User: The target is the MazG nucleotide pyrophosphohydrolase domain from bacteria.

Target sequence: MEQLLEKVRLLHIQNDFKNNGGEDKYFRMALLMEELGEICDALTKQKPNFKEEHADLLILLLGNCVAYDIDIIKLTSEKLDRLLKMKARTDGNGHSRLITELEEKE

Starting nanobody, numbered sequentially: QVKLEESGGGLVQAGGSLRLSCAASGRTFSKRNLGWFRQTPGKERELVAAIAAVDDITHYADSVKGRFTISRDNAKSTVYLQMNSLKPEDTAVYYCAADVKFGIYAYWGPGTQVTVSS

The predicted pose of the binder on its target:
Amino acid sequence: MEQLLEKVRLLHIQNDFKNNGGEDKYFRMALLMEELGEICDALTKQKPNFKEEHADLLILLLGNCVAYDIDIIKLTSEKLDRLLKMKARTDGNGHSRLITELEEKE
Amino acid sequence: QVKLEESGGGLVQAGGSLRLSCAASGRTFSKRNLGWFRQTPGKERELVAAIAAVDDITHYADSVKGRFTISRDNAKSTVYLQMNSLKPEDTAVYYCAADVKFGIYAYWGPGTQVTVSS
């Protein structure tokens, strides 16, 4: 992940996105919407570039992380850890919920 | 491939108006992000206005905000720059540009001169 972020940072520098509107928040939302549409188009028309369009979407999102100083690795890791604990709690039976309540009382 | 050609440049007095047009040829015009850039001698090319393919979301340089308007007509494969309340500092060569992807502008017109006299 760190190597991808560095490559995306270089792409933004090489194309001067900071100074030419390429890091504008509204413009980048439009770029993300277009790319999601390209994924949907590739799926519905069975185009051979379906997998590549996912890489394009990731590149755009990592671009937001570079442009807006988002520590995406930390944020995503922390979110996944919480979600995995919640699924274990909800997919278990009432025992999982009881264990959590006892821990909170201590 | 996209070919771009600007028109509508010229000499205008300060406070006047001018409308630039950029005719595009090639496929996929409606899917491209488009922009107008300008350059004065000895300076780097700067963004004036951009318009996204999706929902025609626009972005303007602070120096032109409220005075210039970018628009596009997909049926005519044309992007426009309406320039109002022109100032001598708006004097430059104006370039139409289209992106290859991600707002990376790779296709450029030859430029049209705009001269604003005092």

Advisor: All structures and binding outcomes here are computed, with no affinity measurements behind them.

User: Rank N33R+F102H+I104R+Y105L against the starting nanobody: which is predicted to bind more strongly?

Advisor: The starting nanobody, which remains the incumbent. The variant puts positive charge into CDR1 and CDR3 and strips hydrophobic bulk from CDR3. Neither design has a reliable pose, so contacts cannot explain the drop.

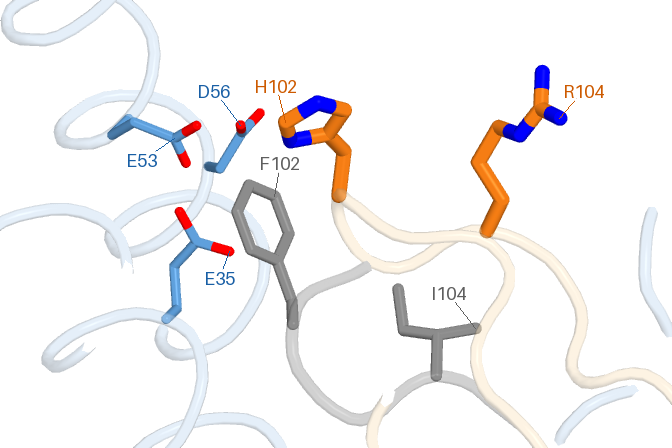
F102H and I104R near target E35, E53 and D56, with the old binder laid onto the new pose, old side chains gray, new ones orange and target residues blue. In every panel, a dashed line is a polar contact in that particular model; the text goes by what most predictions agree on, which may be fewer bonds.

User: I'm deciding whether to order D55Y+H59T+K101N+Y105F. Is it expected to bind better or worse than the incumbent?

Advisor: Worse; predicted binding drops. These swaps remove an acid from CDR2 and a base from CDR3, among other changes, but the binder's placement remains too uncertain to suggest a cause.

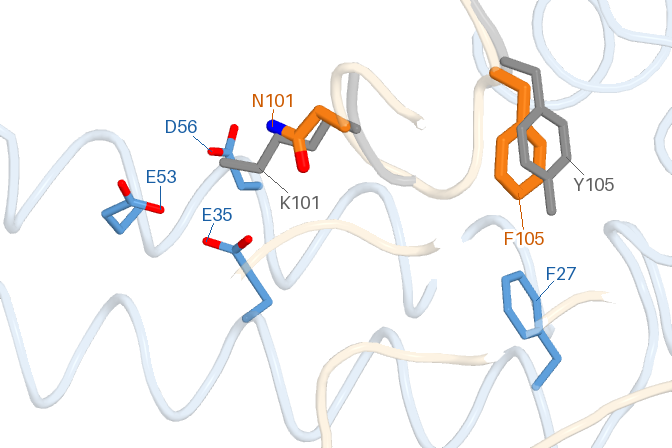
K101N and Y105F with target F27, E35, E53 and D56.

User: Say whether I57V+G103V raises predicted binding.

Advisor: It doesn't; it lowers it. One valine shortens a CDR2 side chain and the other replaces a flexible CDR3 glycine, without producing a dependable interface.

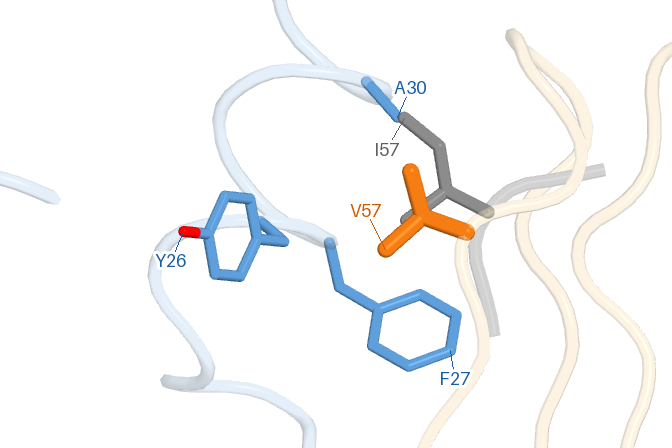
I57V with target Y26, F27 and A30.

User: How does K31R+I57N rank against the incumbent?

Advisor: They look equivalent in the predictions, so the incumbent stays. CDR1 keeps its positive charge and binder position 57 turns polar, but there is still no trustworthy pose to interpret.

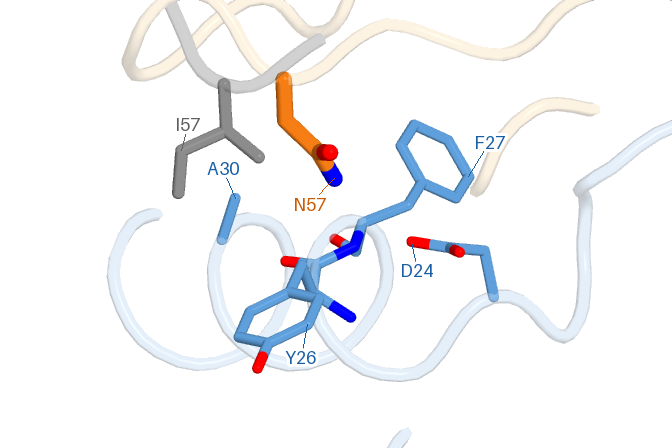
I57N with target D24, Y26, F27 and A30.

User: Would D55L+I57V+D99E+G103Y bind better or worse?

Advisor: Far better, by prediction, and it becomes the incumbent. A credible pose appears. In CDR3, Y103 lies against target F17, N20, G21, G22 and F27 and hydrogen-bonds to the backbone of N20. In CDR2, V57 rests on target Y26, F27 and A30, while L55 grazes target M33. Binder E99 sits near target E34, a potentially repulsive pairing.

Covering this aromatic patch with a ring and nonpolar side chains plausibly drives the gain, though no swap is isolated. I57V did not suffice when paired with G103V.

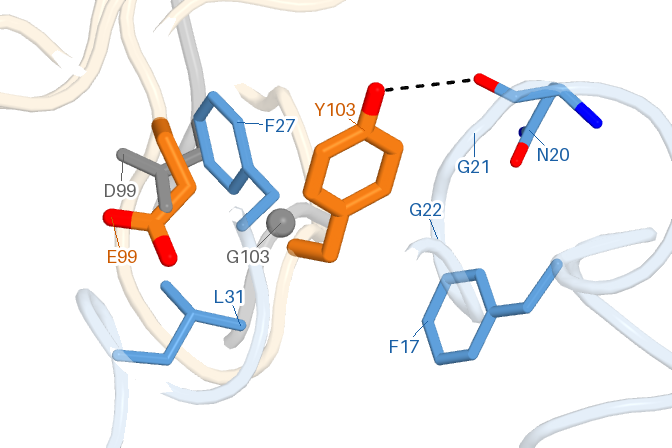
G103Y and D99E with target F17, N20, G21, G22, F27 and L31.

User: Does A52S+V54T+H59T raise binding?

Advisor: It doesn't; predicted binding falls sharply. In CDR2, S52 still meets target F27, and T54 gains hydrogen bonds to target E34 but loses V54's contact with target A30. Binder position 59 moves from target G21 to D24. The added hydroxyls may cost more to bury beside a nonpolar surface than the new bonds repay.

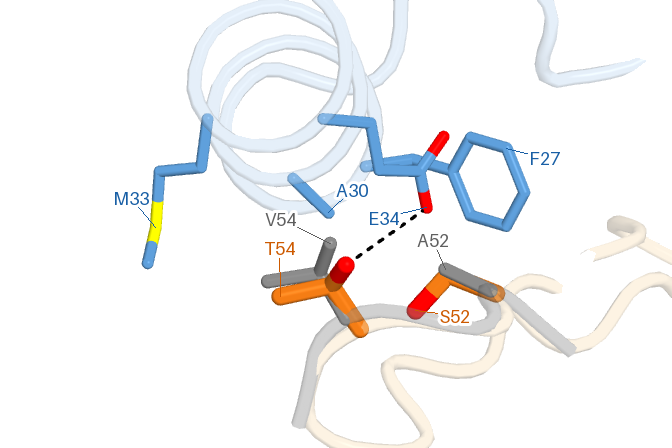
V54T and A52S with target F27, A30, M33 and E34.

User: Which binds more strongly, N33P+I51L+V57N or the incumbent?

Advisor: The incumbent, by a wide predicted margin, and the variant's pose is uncertain. Proline removes the hydrogen bond from binder N33 to target E34 and constrains CDR1. Asparagine is probably a poor substitute for V57 against target Y26, F27 and A30. Binder I51 only brushes target F27 to begin with.

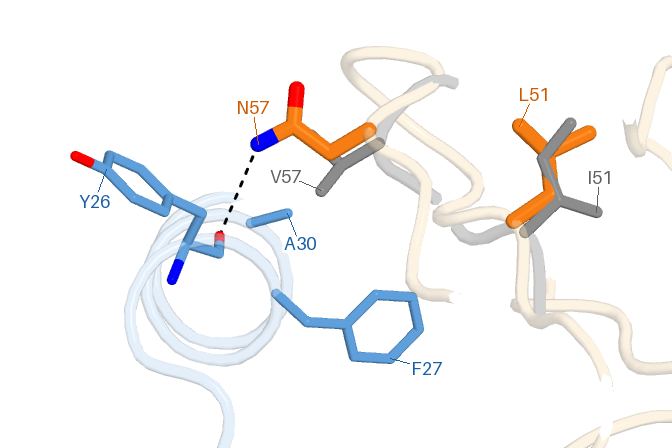
V57N and I51L with target Y26, F27 and A30.

User: If I order K31R+N33A+Y103F, should I expect better or worse binding?

Advisor: Much worse, according to the predictions. Binder R31 forms a salt bridge with target E38, where K31 had an unfavorable neighbor in target K45. However, A33 cannot hydrogen-bond to target E34, and F103 keeps most of the ring contacts but loses the bond to the backbone of target N20. The missing tyrosine hydroxyl may matter, though these swaps cannot be judged separately.

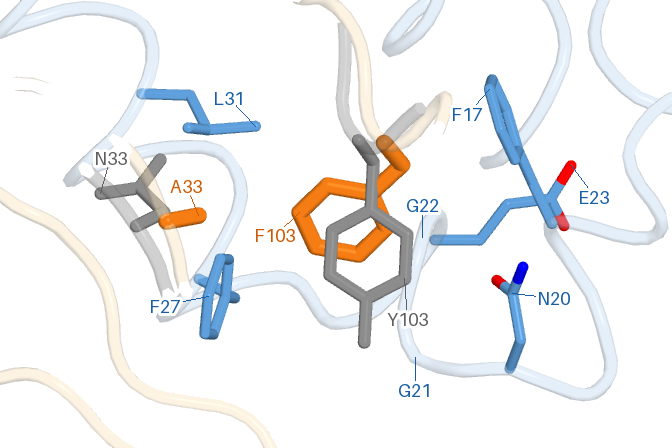
Y103F and N33A with target F17, N20, G21, G22, F27 and L31.

User: Say whether I51H+A52M+Y105F improves binding.

Advisor: It doesn't; computed binding is far lower, with no dependable pose. Binder A52 sits against target F27, which I51 and Y105 touch only lightly. Methionine may be too long for the space alanine fills.

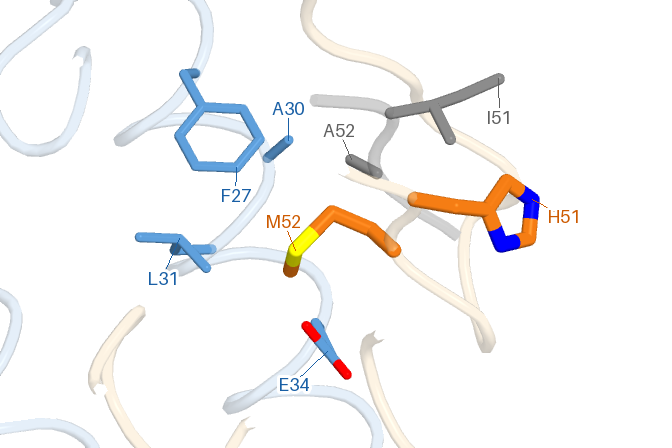
A52M and I51H with target F27, A30, L31 and E34.

User: Rank N33D+A52V+Y103L against the incumbent.

Advisor: The incumbent is predicted to be much stronger, and the variant has no clear placement. D33 would put an acid where N33 hydrogen-bonds to target E34, and V52 adds bulk against target F27. L103 lacks the ring and hydroxyl that tyrosine offers the surface around target F17 and N20. Any of these could contribute.

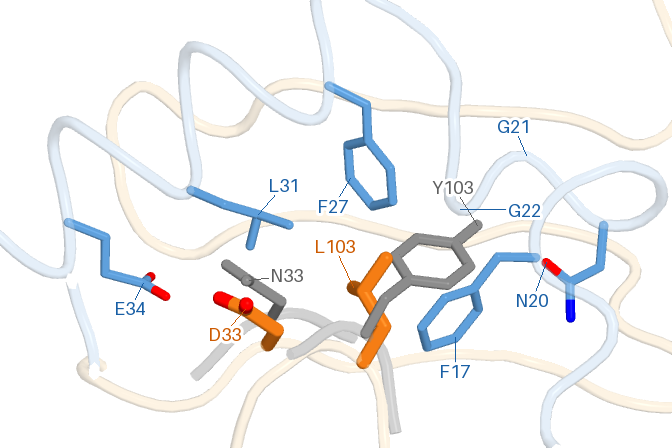
Y103L and N33D with target F17, N20, F27, L31 and E34.

User: Is N33S+Y103N+I104H a better or worse binder?

Advisor: Far worse in the predictions, which leave its pose unresolved. Serine shortens the CDR1 side chain beside target F27 and E34. In CDR3, polar residues replace Y103 and I104, which both contact target F17, so the loop probably loses much of its hydrophobic grip.

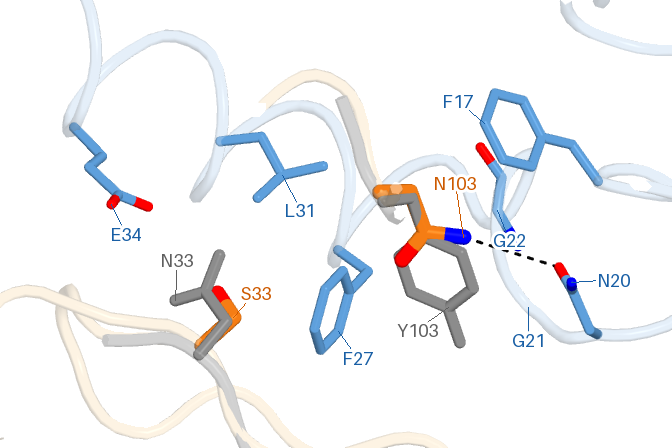
Y103N and N33S with target F17, N20, F27, L31 and E34.

User: Does N33F+A52V+V57I+Y103F increase binding?

Advisor: It doesn't; predicted binding drops steeply and the pose becomes unreliable. Binder positions 33, 52 and 57 all contact target F27 in the incumbent, and enlarging them together may crowd that ring. F103 also gives up the hydroxyl, so extra hydrophobicity alone seems not to be enough.

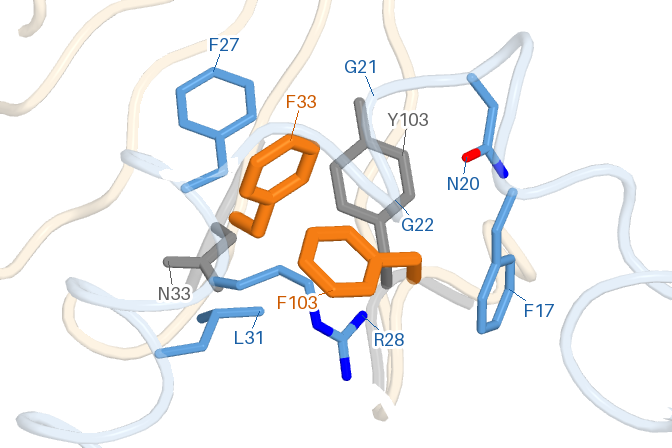
Y103F and N33F with target F17, N20, F27 and L31.

User: Which is stronger, N33S+A53S or the incumbent?

Advisor: The variant appears stronger in the predictions and becomes the incumbent. S33 keeps the contact with target F27 but loses the hydrogen bond to target E34, which S53 now just reaches. Elsewhere, binder E99 is no longer close to E34, and binder L55, H59 and I104 gain contacts with target M33, N20 and L11, respectively.

Better seating and less repulsion could explain the gain. The bond to E34 looks dispensable, and the earlier loss with N33S more likely came from the accompanying CDR3 swaps.

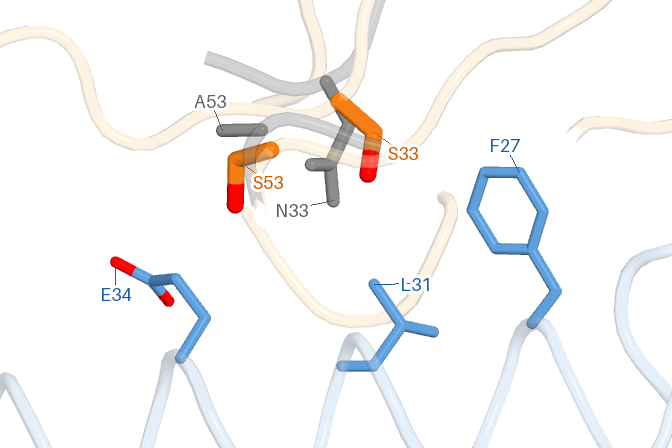
N33S and A53S with target F27, L31 and E34.

User: I'm considering S53A+L55D+V57T. Better or worse than the incumbent?

Advisor: Much worse; predicted binding drops and no convincing pose remains. Binder positions 53 and 55 revert to their starting residues. Aspartate replaces a leucine lying on target A30 and M33, and threonine brings a hydroxyl to valine's place on target Y26, F27 and A30. Both probably suit this nonpolar helix face poorly.

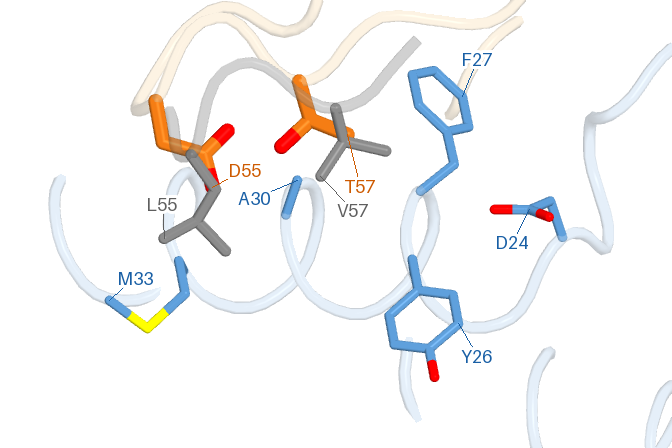
V57T and L55D with target Y26, F27, A30 and M33.

User: Say whether V57F+H59L+K101Y raises binding.

Advisor: It doesn't; the prediction is far weaker, with an uncertain pose. Binder K101 forms salt bridges with target E35, E53 and D56, which tyrosine cannot replace. Leucine cannot make H59's hydrogen bond to the backbone of target G21, and phenylalanine may overfill V57's site.

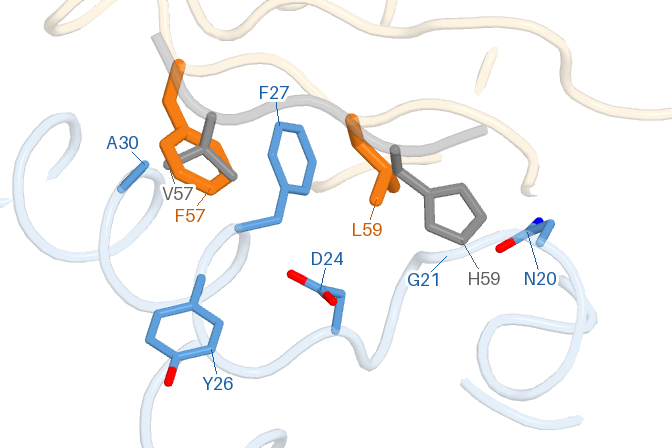
H59L and V57F with target N20, G21, Y26, F27 and A30.

User: How does S33V+V54Y+V57W+H59N compare with the incumbent?

Advisor: The incumbent is expected to bind far more strongly, and the variant cannot be placed reliably. Large rings replace the binder's compact valines over target Y26, F27 and A30, so crowding is a reasonable guess. The swaps at 33 and 59 also alter side chains that meet target F27 and G21, respectively.

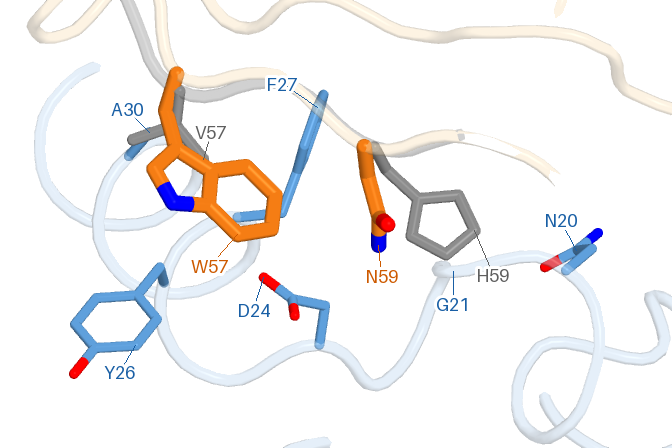
V57W and H59N, with the variant laid onto the earlier design's pose, beside target N20, G21, Y26, F27 and A30.

User: Would T28S+D56G+Y105W bind better or worse?

Advisor: Better; predicted binding improves, and this is the new incumbent. The contacts don't explain why. None of the new residues touches the target consistently, and binder position 105 loses its light contact with target F27. Binder I104 also leaves target N15 and F17, and H59 leaves target N20. Changed loop shape or less negative charge facing an acidic target might help, but both are conjecture.

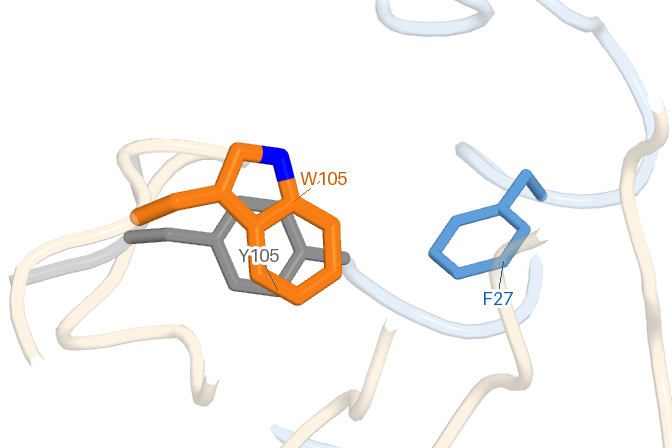
Y105W with target F27.

User: Does S33Y+S53L raise binding?

Advisor: It doesn't; it lowers predicted binding greatly. Y33 lies against target F27 and L31 and hydrogen-bonds to their backbone, while L53 makes no lasting contact. Meanwhile, binder K31 loses its salt bridge to target D41, and V54 comes off target A30. The larger side chains may gain local contacts by displacing their neighbors.

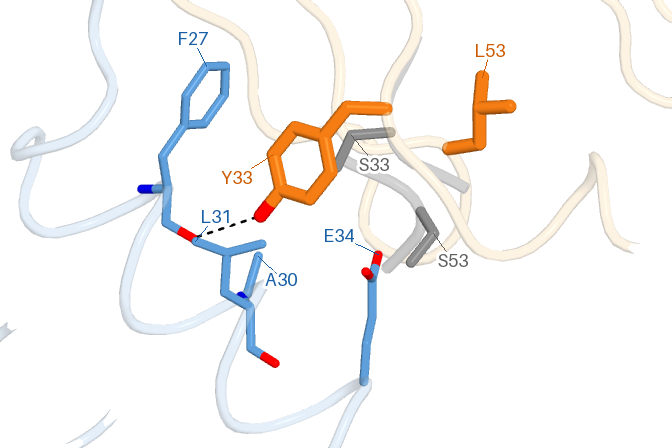
S33Y and S53L with target F27, A30, L31 and E34.

User: Rank T58L+E99N+K101T against the incumbent.

Advisor: The incumbent is far stronger by prediction. T101 offers just a hydrogen bond to target E35 in place of lysine's salt bridges with target E35, E53 and D56, the likeliest cost. Binder position 99 still skims target L31, and position 58 loses its faint contact with target F27. New hydrogen bonds from binder S33 and S53 to target E34 apparently do not compensate.

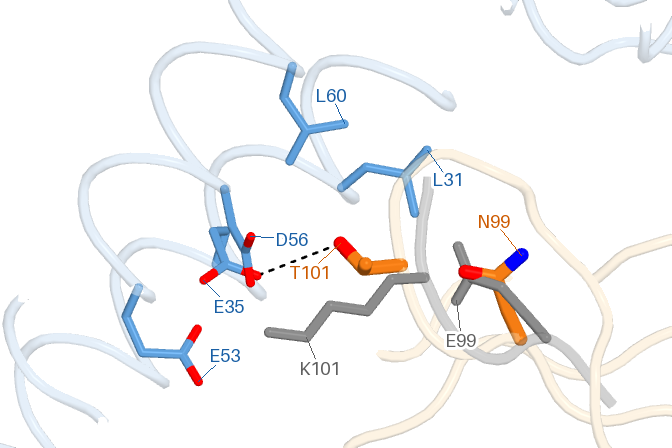
K101T and E99N with target L31, E35, E53, D56 and L60.

User: Which design is best overall?

Advisor: The one carrying T28S+N33S+A53S+D55L+D56G+I57V+D99E+G103Y+Y105W, which has a well-defined modelled interface and is predicted to bind far better than the start.

Its sequence is: QVKLEESGGGLVQAGGSLRLSCAASGRSFSKRSLGWFRQTPGKERELVAAIASVLGVTHYADSVKGRFTISRDNAKSTVYLQMNSLKPEDTAVYYCAAEVKFYIWAYWGPGTQVTVSS

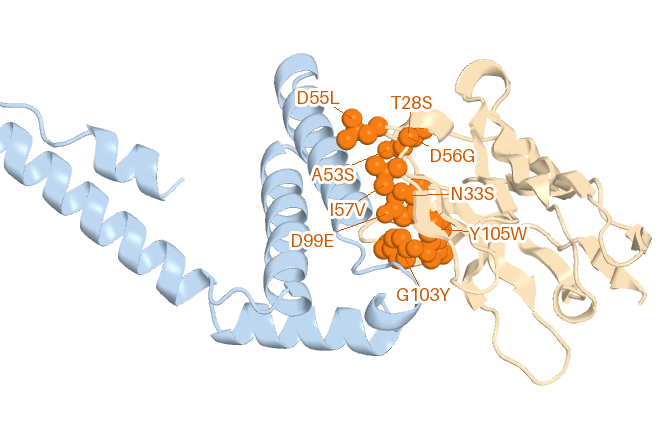
The whole final complex, with the target pale blue, the binder pale orange and side chains that differ from the start as orange spheres.

User: What does this target want from a binder?

Advisor: The predictions favor a close fit around target F27, with small residues at binder positions 33, 50 and 52 and valine at 57. Binder V54 and L55 extend that nonpolar surface across target A30 and M33, while H59 and framework L47 meet target G21 and N20, respectively.

In CDR3, they favor tyrosine at 103, its ring covering target F17, F27 and L31 and its hydroxyl available to the backbone of target N20. Lysine at 101 suits the acidic cluster of target E35, E53 and D56. Hydrophobic F102 rests on target D56, I59 and L60, and I104 on target L11. At the edge, binder K31 pairs with target D41, though it also lies near the like-charged target K47.

The predictions disfavor bulk at binder positions 33, 52 and 57, polar replacements at 54, 55 and 57, and loss of K101 or Y103. Extra hydrogen bonds to target E34 do not appear to make up for lost packing or charge pairing. Because every variant combines swaps, each of these preferences is an inference.